# Mutating a minibinder against a Planococcus Rep protein

The starting design was a helical minibinder of 90 residues, set against an initiator Rep protein WH1 domain-containing protein from Planococcus, possibly a single domain of it.

Target sequence: MGVFILEHQIINEGKYMMEIYQGNALTEMEKKIIFIVASLVNKTDQEDQTYELPIDELYRFLELEGLNSHLQFKEIIDELMSKVVEIPREDGGWLMTHWLASVKYIKDTEVIQFTFSSKLMPYFLQLKRYLFNCKS

Starting binder: MSESQEYIEIAKKVVSKLIDIAENSKNPEQKKGAISILIGSEDIKEVLNEVIEAHEEEFGEPLSDEEIDELLELWSEAFRKGIKLRKENR

All structures and binding outcomes described here were computed, and none was measured.

The binder met the target with its second and third helices. Binder W75 lay against target F35, S39, K128, L131 and F132, while binder F79 covered target I36, S39, L40 and L53. Binder L48, I52, L71 and L72 gathered around target F132. Salt bridges joined binder D69, R80, R86 and K87 to target R129, D45, E57 and E52, respectively.

Each variant carried mutations in the binder and was compared with its parent, the best design up to that point.

## 1. S41Y

The S41Y variant was predicted to engage the target far less strongly than the parent. Serine had donated or accepted a hydrogen bond at target S39, and with tyrosine no reliable pose emerged. The ring may have been too bulky for the site.

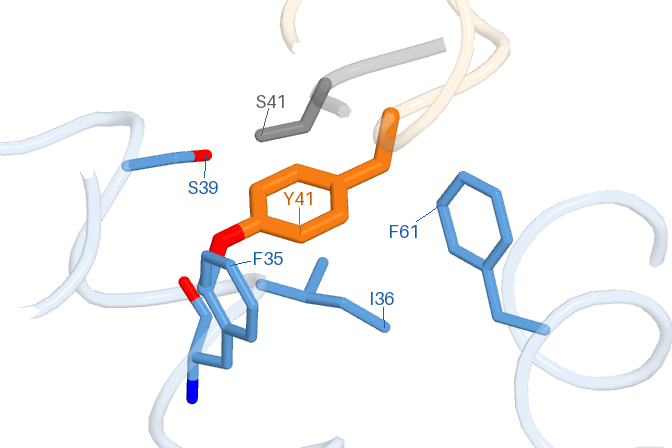
S41Y beside target F35, I36, S39 and F61, with the old side chain gray, the new one orange and target residues blue. The close-ups each come from a single predicted structure, whose polar contacts are dashed; only those that persist from model to model count as bonds in the text.

## 2. W75D, F79R and R80L

Placed in the parent, W75D, F79R and R80L shifted predicted binding very unfavorably. Charges replaced two well-packed rings, and leucine could not reproduce arginine's bonds to target D45 and the L40 backbone. The complex was too uncertain to interpret, though burying charge on a hydrophobic surface was probably costly.

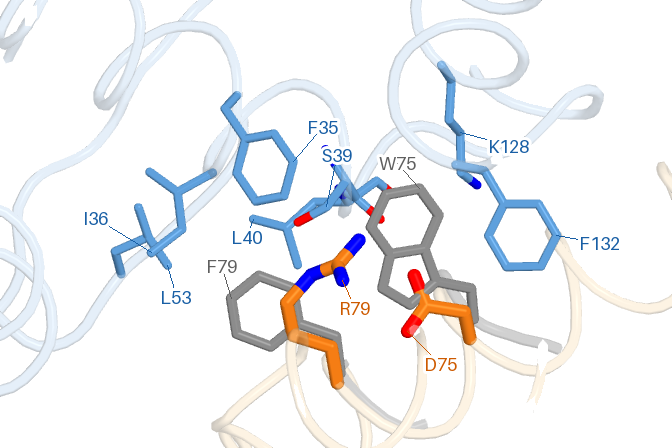
W75D and F79R, overlaid on the parent's pose, near target F35, I36, L40 and F132.

## 3. N49G, F79Y and R86Y

When N49G, F79Y and R86Y were made, computed binding fell steeply, leaving no dependable pose. The original residues had supplied a hydrogen bond to the target F132 backbone, hydrophobic packing and a salt bridge to target E57. Disturbing any of these could have mattered.

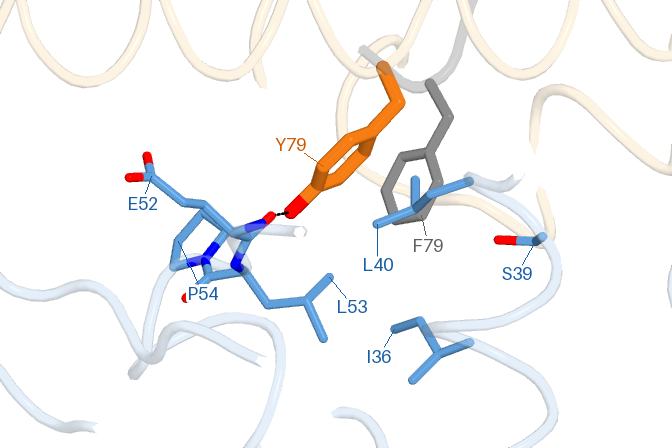
F79Y among target I36, S39, L40 and L53.

## 4. I39H

The binder bearing I39H was predicted to hold the target less well than the parent. Histidine kept isoleucine's packing against target E57, added a hydrogen bond to it and reached target F61. However, contacts elsewhere disappeared, including the salt bridge from binder R80 to target D45, and those losses may have outweighed the local gain.

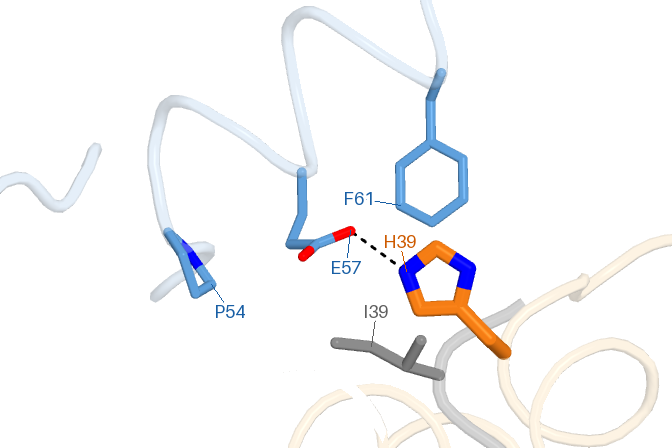
I39H with target P54, E57 and F61.

## 5. W75Y

The W75Y variant engaged the target far more weakly than the parent in the prediction, and could not be placed with confidence. Tryptophan had stretched from target F35 to F132, a span that tyrosine's smaller ring perhaps could not fill.

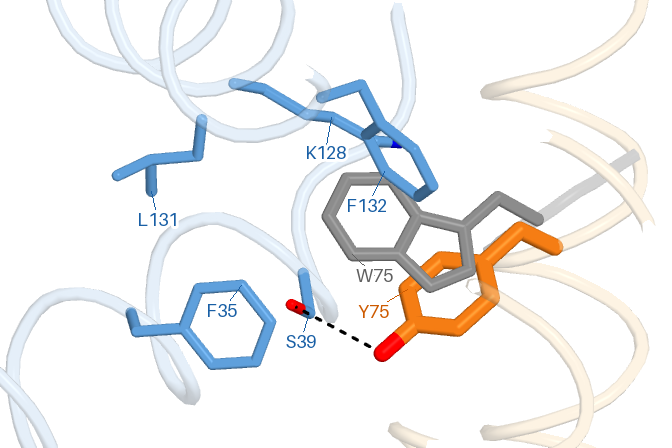
W75Y among target F35, S39, K128, L131 and F132.

## 6. E46Y

Introducing E46Y shifted modelled binding favorably, and this variant became the parent. Neither residue made a steady target contact. Elsewhere, binder S76 gained hydrogen bonds to the backbone of target S39 and V41, and binder K87 reached target V111, while binder L71 and L72 each lost some packing. The benefit may have been indirect, since contacts at the mutated position did not explain it.

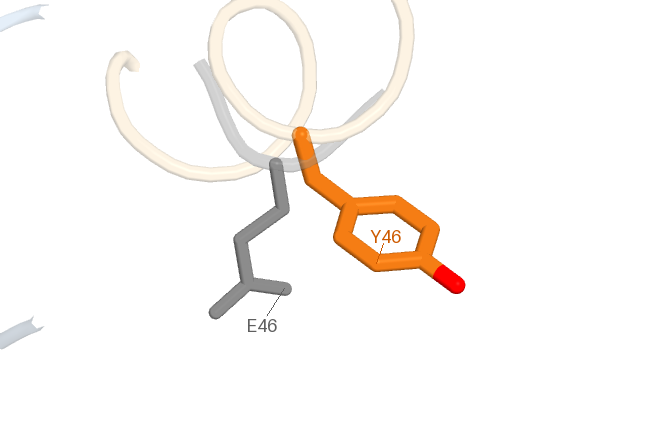
E46Y, with no target residue near enough to draw.

## 7. L48F, I68E and K87N

With L48F, I68E and K87N, predicted binding dropped sharply. The replaced residues had touched target F132, R129, and E52 and V111, respectively. Without a trustworthy pose, the loss could not be traced to one site.

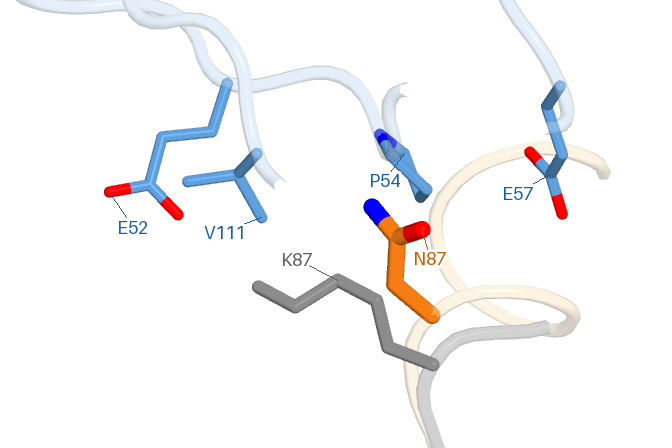
K87N near target E52, P54, E57 and V111.

## 8. S76N

The binder carrying S76N was expected to stick far worse than the parent, and its placement was uncertain. Serine had hydrogen-bonded to target K128 and the backbone of target S39 and V41. So close an approach to the main chain probably left little room for an amide.

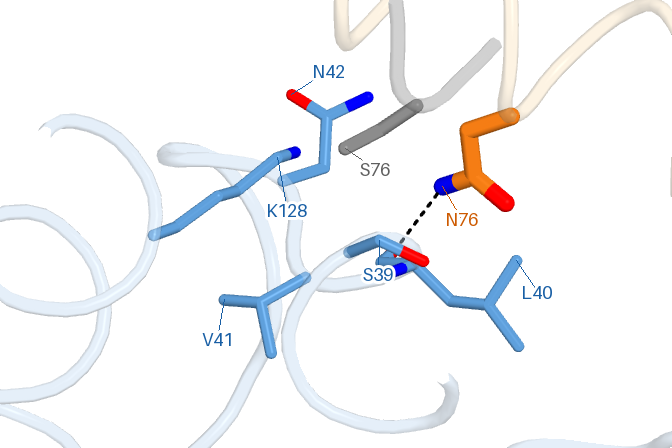
S76N beside target S39, L40, V41, N42 and K128.

## 9. K87L

The K87L variant was predicted to engage the target about as strongly as the parent, which was retained. Leucine gave up the salt bridge to target E52, kept contact with target V111 and added target P54. Nonpolar packing, along with changes elsewhere, apparently offset the lost charge pair.

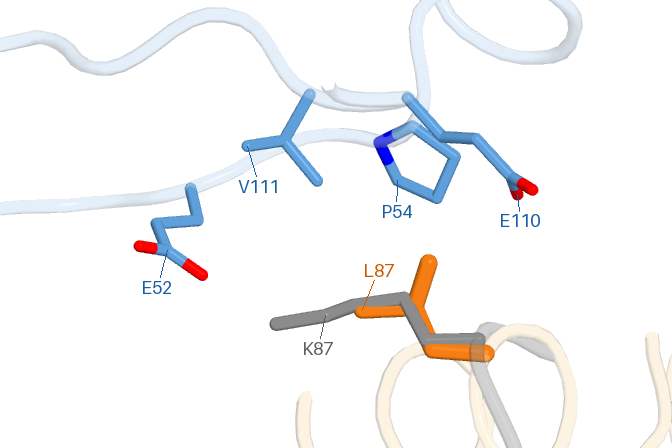
K87L near target E52, P54, E110 and V111.

## 10. S41T, R80N and R86K

Together, S41T, R80N and R86K moved computed binding far in the unfavorable direction and left the pose unresolved. Binder S41 had bonded to target S39, and binder R86 to target E57. The least conservative mutation, R80N, removed the charge that paired with target D45, but its share of the loss was not isolated.

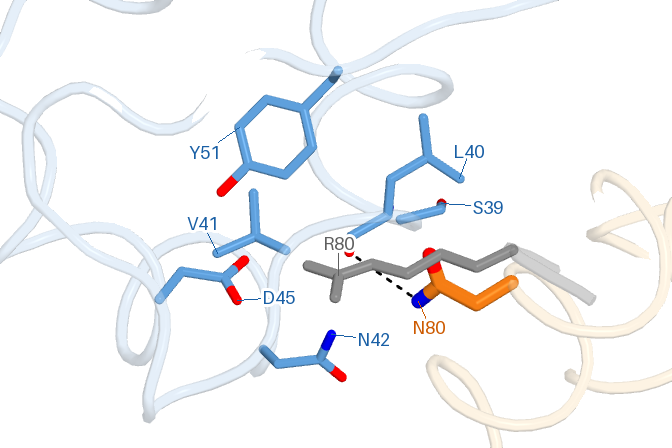
R80N near target L40, V41, N42 and D45.

## 11. L48Y

When L48Y was made alone, predicted binding went down by a wide margin. Leucine had rested against target F132, and the variant found no convincing pose. A larger, more polar side chain may have fitted poorly in the parent's arrangement.

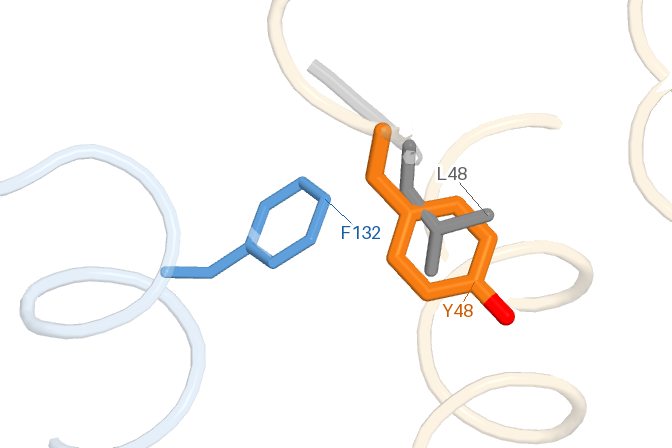
L48Y, overlaid on the parent's pose, beside target F132.

## 12. R80Q

The binder bearing R80Q held the target far worse than the parent in the model. Glutamine still lay against target L40 but lost both the hydrogen bond to its backbone and the salt bridge to target D45. Binder S76 and I83 also lost their packing against target L40, suggesting that arginine's reach and charge had helped seat the helix.

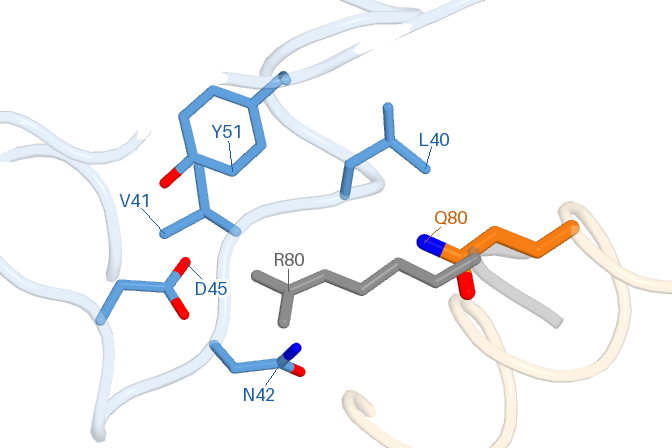
R80Q with target L40, V41, N42, D45 and Y51.

## 13. W75F

The W75F variant was computed to engage the target much less strongly than the parent. Phenylalanine maintained none of tryptophan's contacts, the binder shifted, and its hydrogen bonds to the backbone of target F132 and C134 were lost. An aromatic ring alone seemed insufficient to anchor the parent's pose.

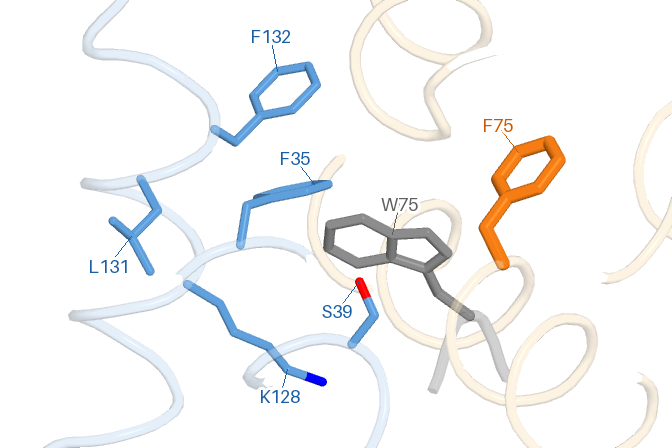
W75F with target F35, S39, K128, L131 and F132.

## 14. S41L, K45A and E73D

Adding S41L, K45A and E73D to the parent shifted predicted binding strongly for the worse. The original side chains had made polar contacts with target S39, the backbone of target L131 and C134, and target K43, respectively. No reliable structure showed which change mattered most.

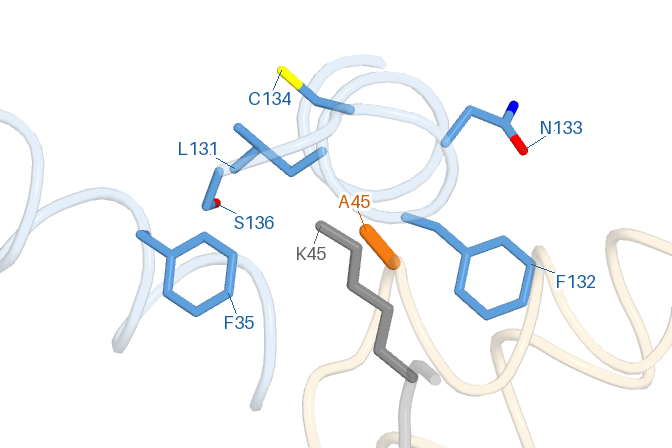
K45A, overlaid on the parent's pose, near target F35, L131, F132 and C134.

## 15. E77M

With E77M, modelled binding went down. Glutamate had only grazed target N42, and methionine found no lasting partner. Binder S76 lost its hydrogen bonds to the backbone of target S39 and V41 while gaining one to target N42, so the penalty may have arisen through this neighbor.

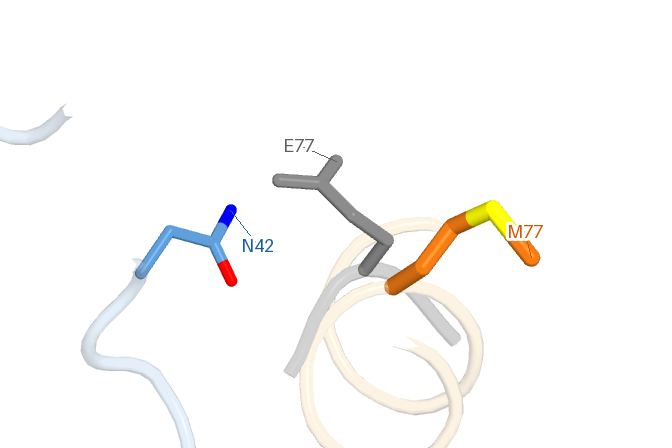
E77M near target N42.

## 16. E42V, E73K and R80Y

The binder with E42V, E73K and R80Y was predicted to stick far worse than the parent, with no settled pose. Binder E42 had touched target F35. E73K reversed a charge paired with target K43, and R80Y removed the partner of target D45, both plausible penalties.

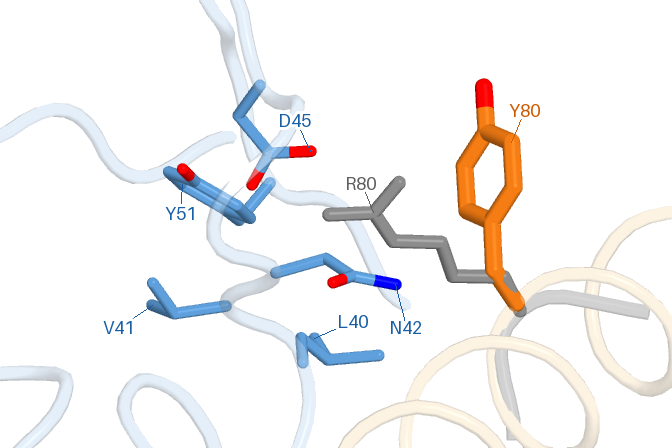
R80Y, overlaid on the parent's pose, near target L40, V41, D45 and Y51.

## 17. W75Y in the E46Y parent

The W75Y variant, now also carrying E46Y, was predicted to engage the target far less strongly than its parent. Again no credible pose formed. Binder Y46 evidently did not compensate for replacing the tryptophan packed against target F35 and F132.

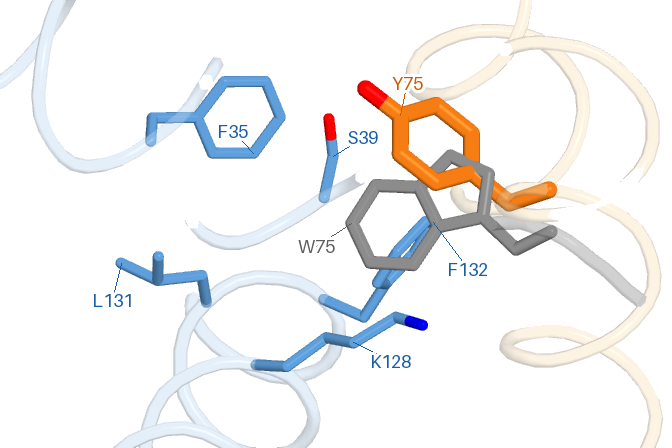
W75Y beside target F35, S39, K128, L131 and F132.

## 18. E42L, K45A and W75Y

Placed together in the parent, E42L, K45A and W75Y shifted computed binding very unfavorably and left the complex ill defined. All three positions had touched target F35 or F132. Because W75Y alone had caused a large loss, the result said little about its companions.

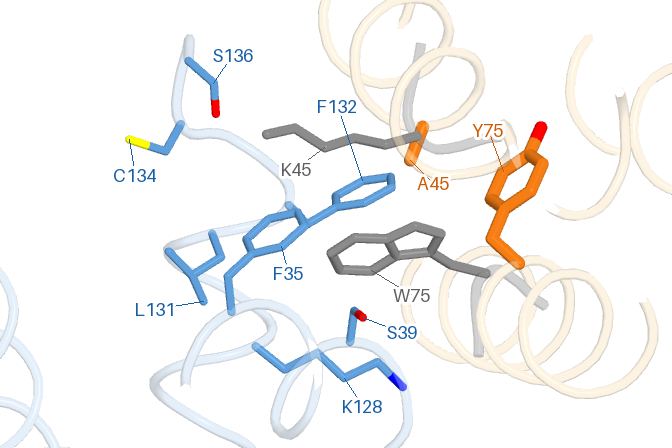
W75Y and K45A, overlaid on the parent's pose, near target F35, K128, F132 and C134.

## 19. E42L, L48Y and K87L

When E42L, L48Y and K87L were made, predicted binding rose greatly, and all three were kept. Where glutamate had touched only target F35, binder L42 packed against target F35, I36 and F61, a hydrophobic patch well suited to leucine. Binder L87 lay against target E52 and P54 in place of the salt bridge. The pose shifted, and binder Y48 made no steady contact, while binder K45 left target F132 for F35 and S39.

L48Y alone had been very harmful and K87L neutral, which made E42L a plausible contributor, although it was never tested alone. The shift may explain why tyrosine was now tolerated.

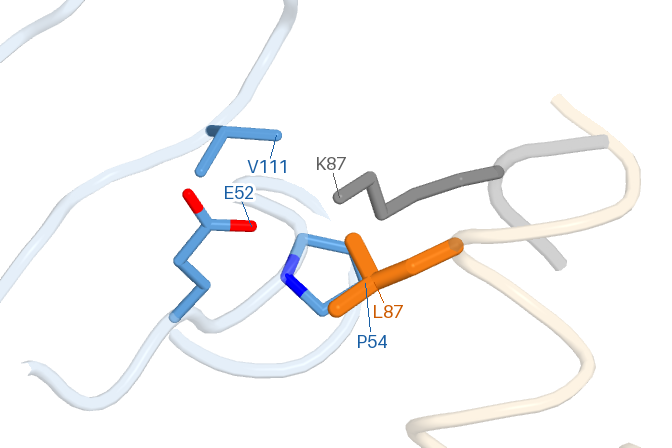
K87L beside target E52, P54 and V111.

## The final design

The best design carried E42L, E46Y, L48Y and K87L. It was predicted to bind far better than the start, with a confidently modelled interface.

Final binder: MSESQEYIEIAKKVVSKLIDIAENSKNPEQKKGAISILIGSLDIKYVYNEVIEAHEEEFGEPLSDEEIDELLELWSEAFRKGIKLRLENR

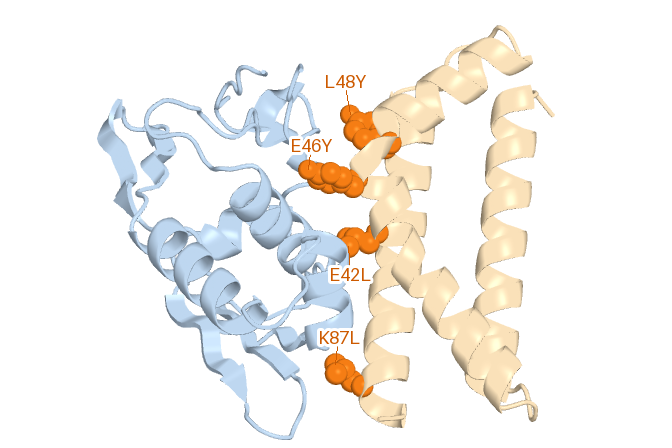
The whole final complex, with the target pale blue, the binder pale orange and side chains that differ from the start as orange spheres.

## What this target wants from a binder

The predictions favored hydrophobic coverage of two neighboring patches. Leucine at binder position 42 and tyrosine at 46 together covered target F35, I36 and F61, the tyrosine having joined the interface in the final pose. Binder F79, I83 and L87 formed a nonpolar strip across target I36, L40, L53 and P54.

Complementary charges bordered this core. Binder D43 paired with target R60, binder D65 and D69 with target R129, and binder R86 with target D56 and E57. Long basic side chains also supplied both packing and hydrogen bonds: binder K45 at target F35 and S39, and binder R80 at target L40 and the V41 backbone. Every variant that replaced R80 fared far worse.

In the earlier pose, the predictions also favored tryptophan at binder position 75, leucine at 48 and small serines at 41 and 76. These positions were not among the final contacts, so their requirements may depend on the pose. The changes to avoid were shrinking W75, enlarging those serines, removing the charge of R80, and gaining a local contact at the expense of established ones nearby.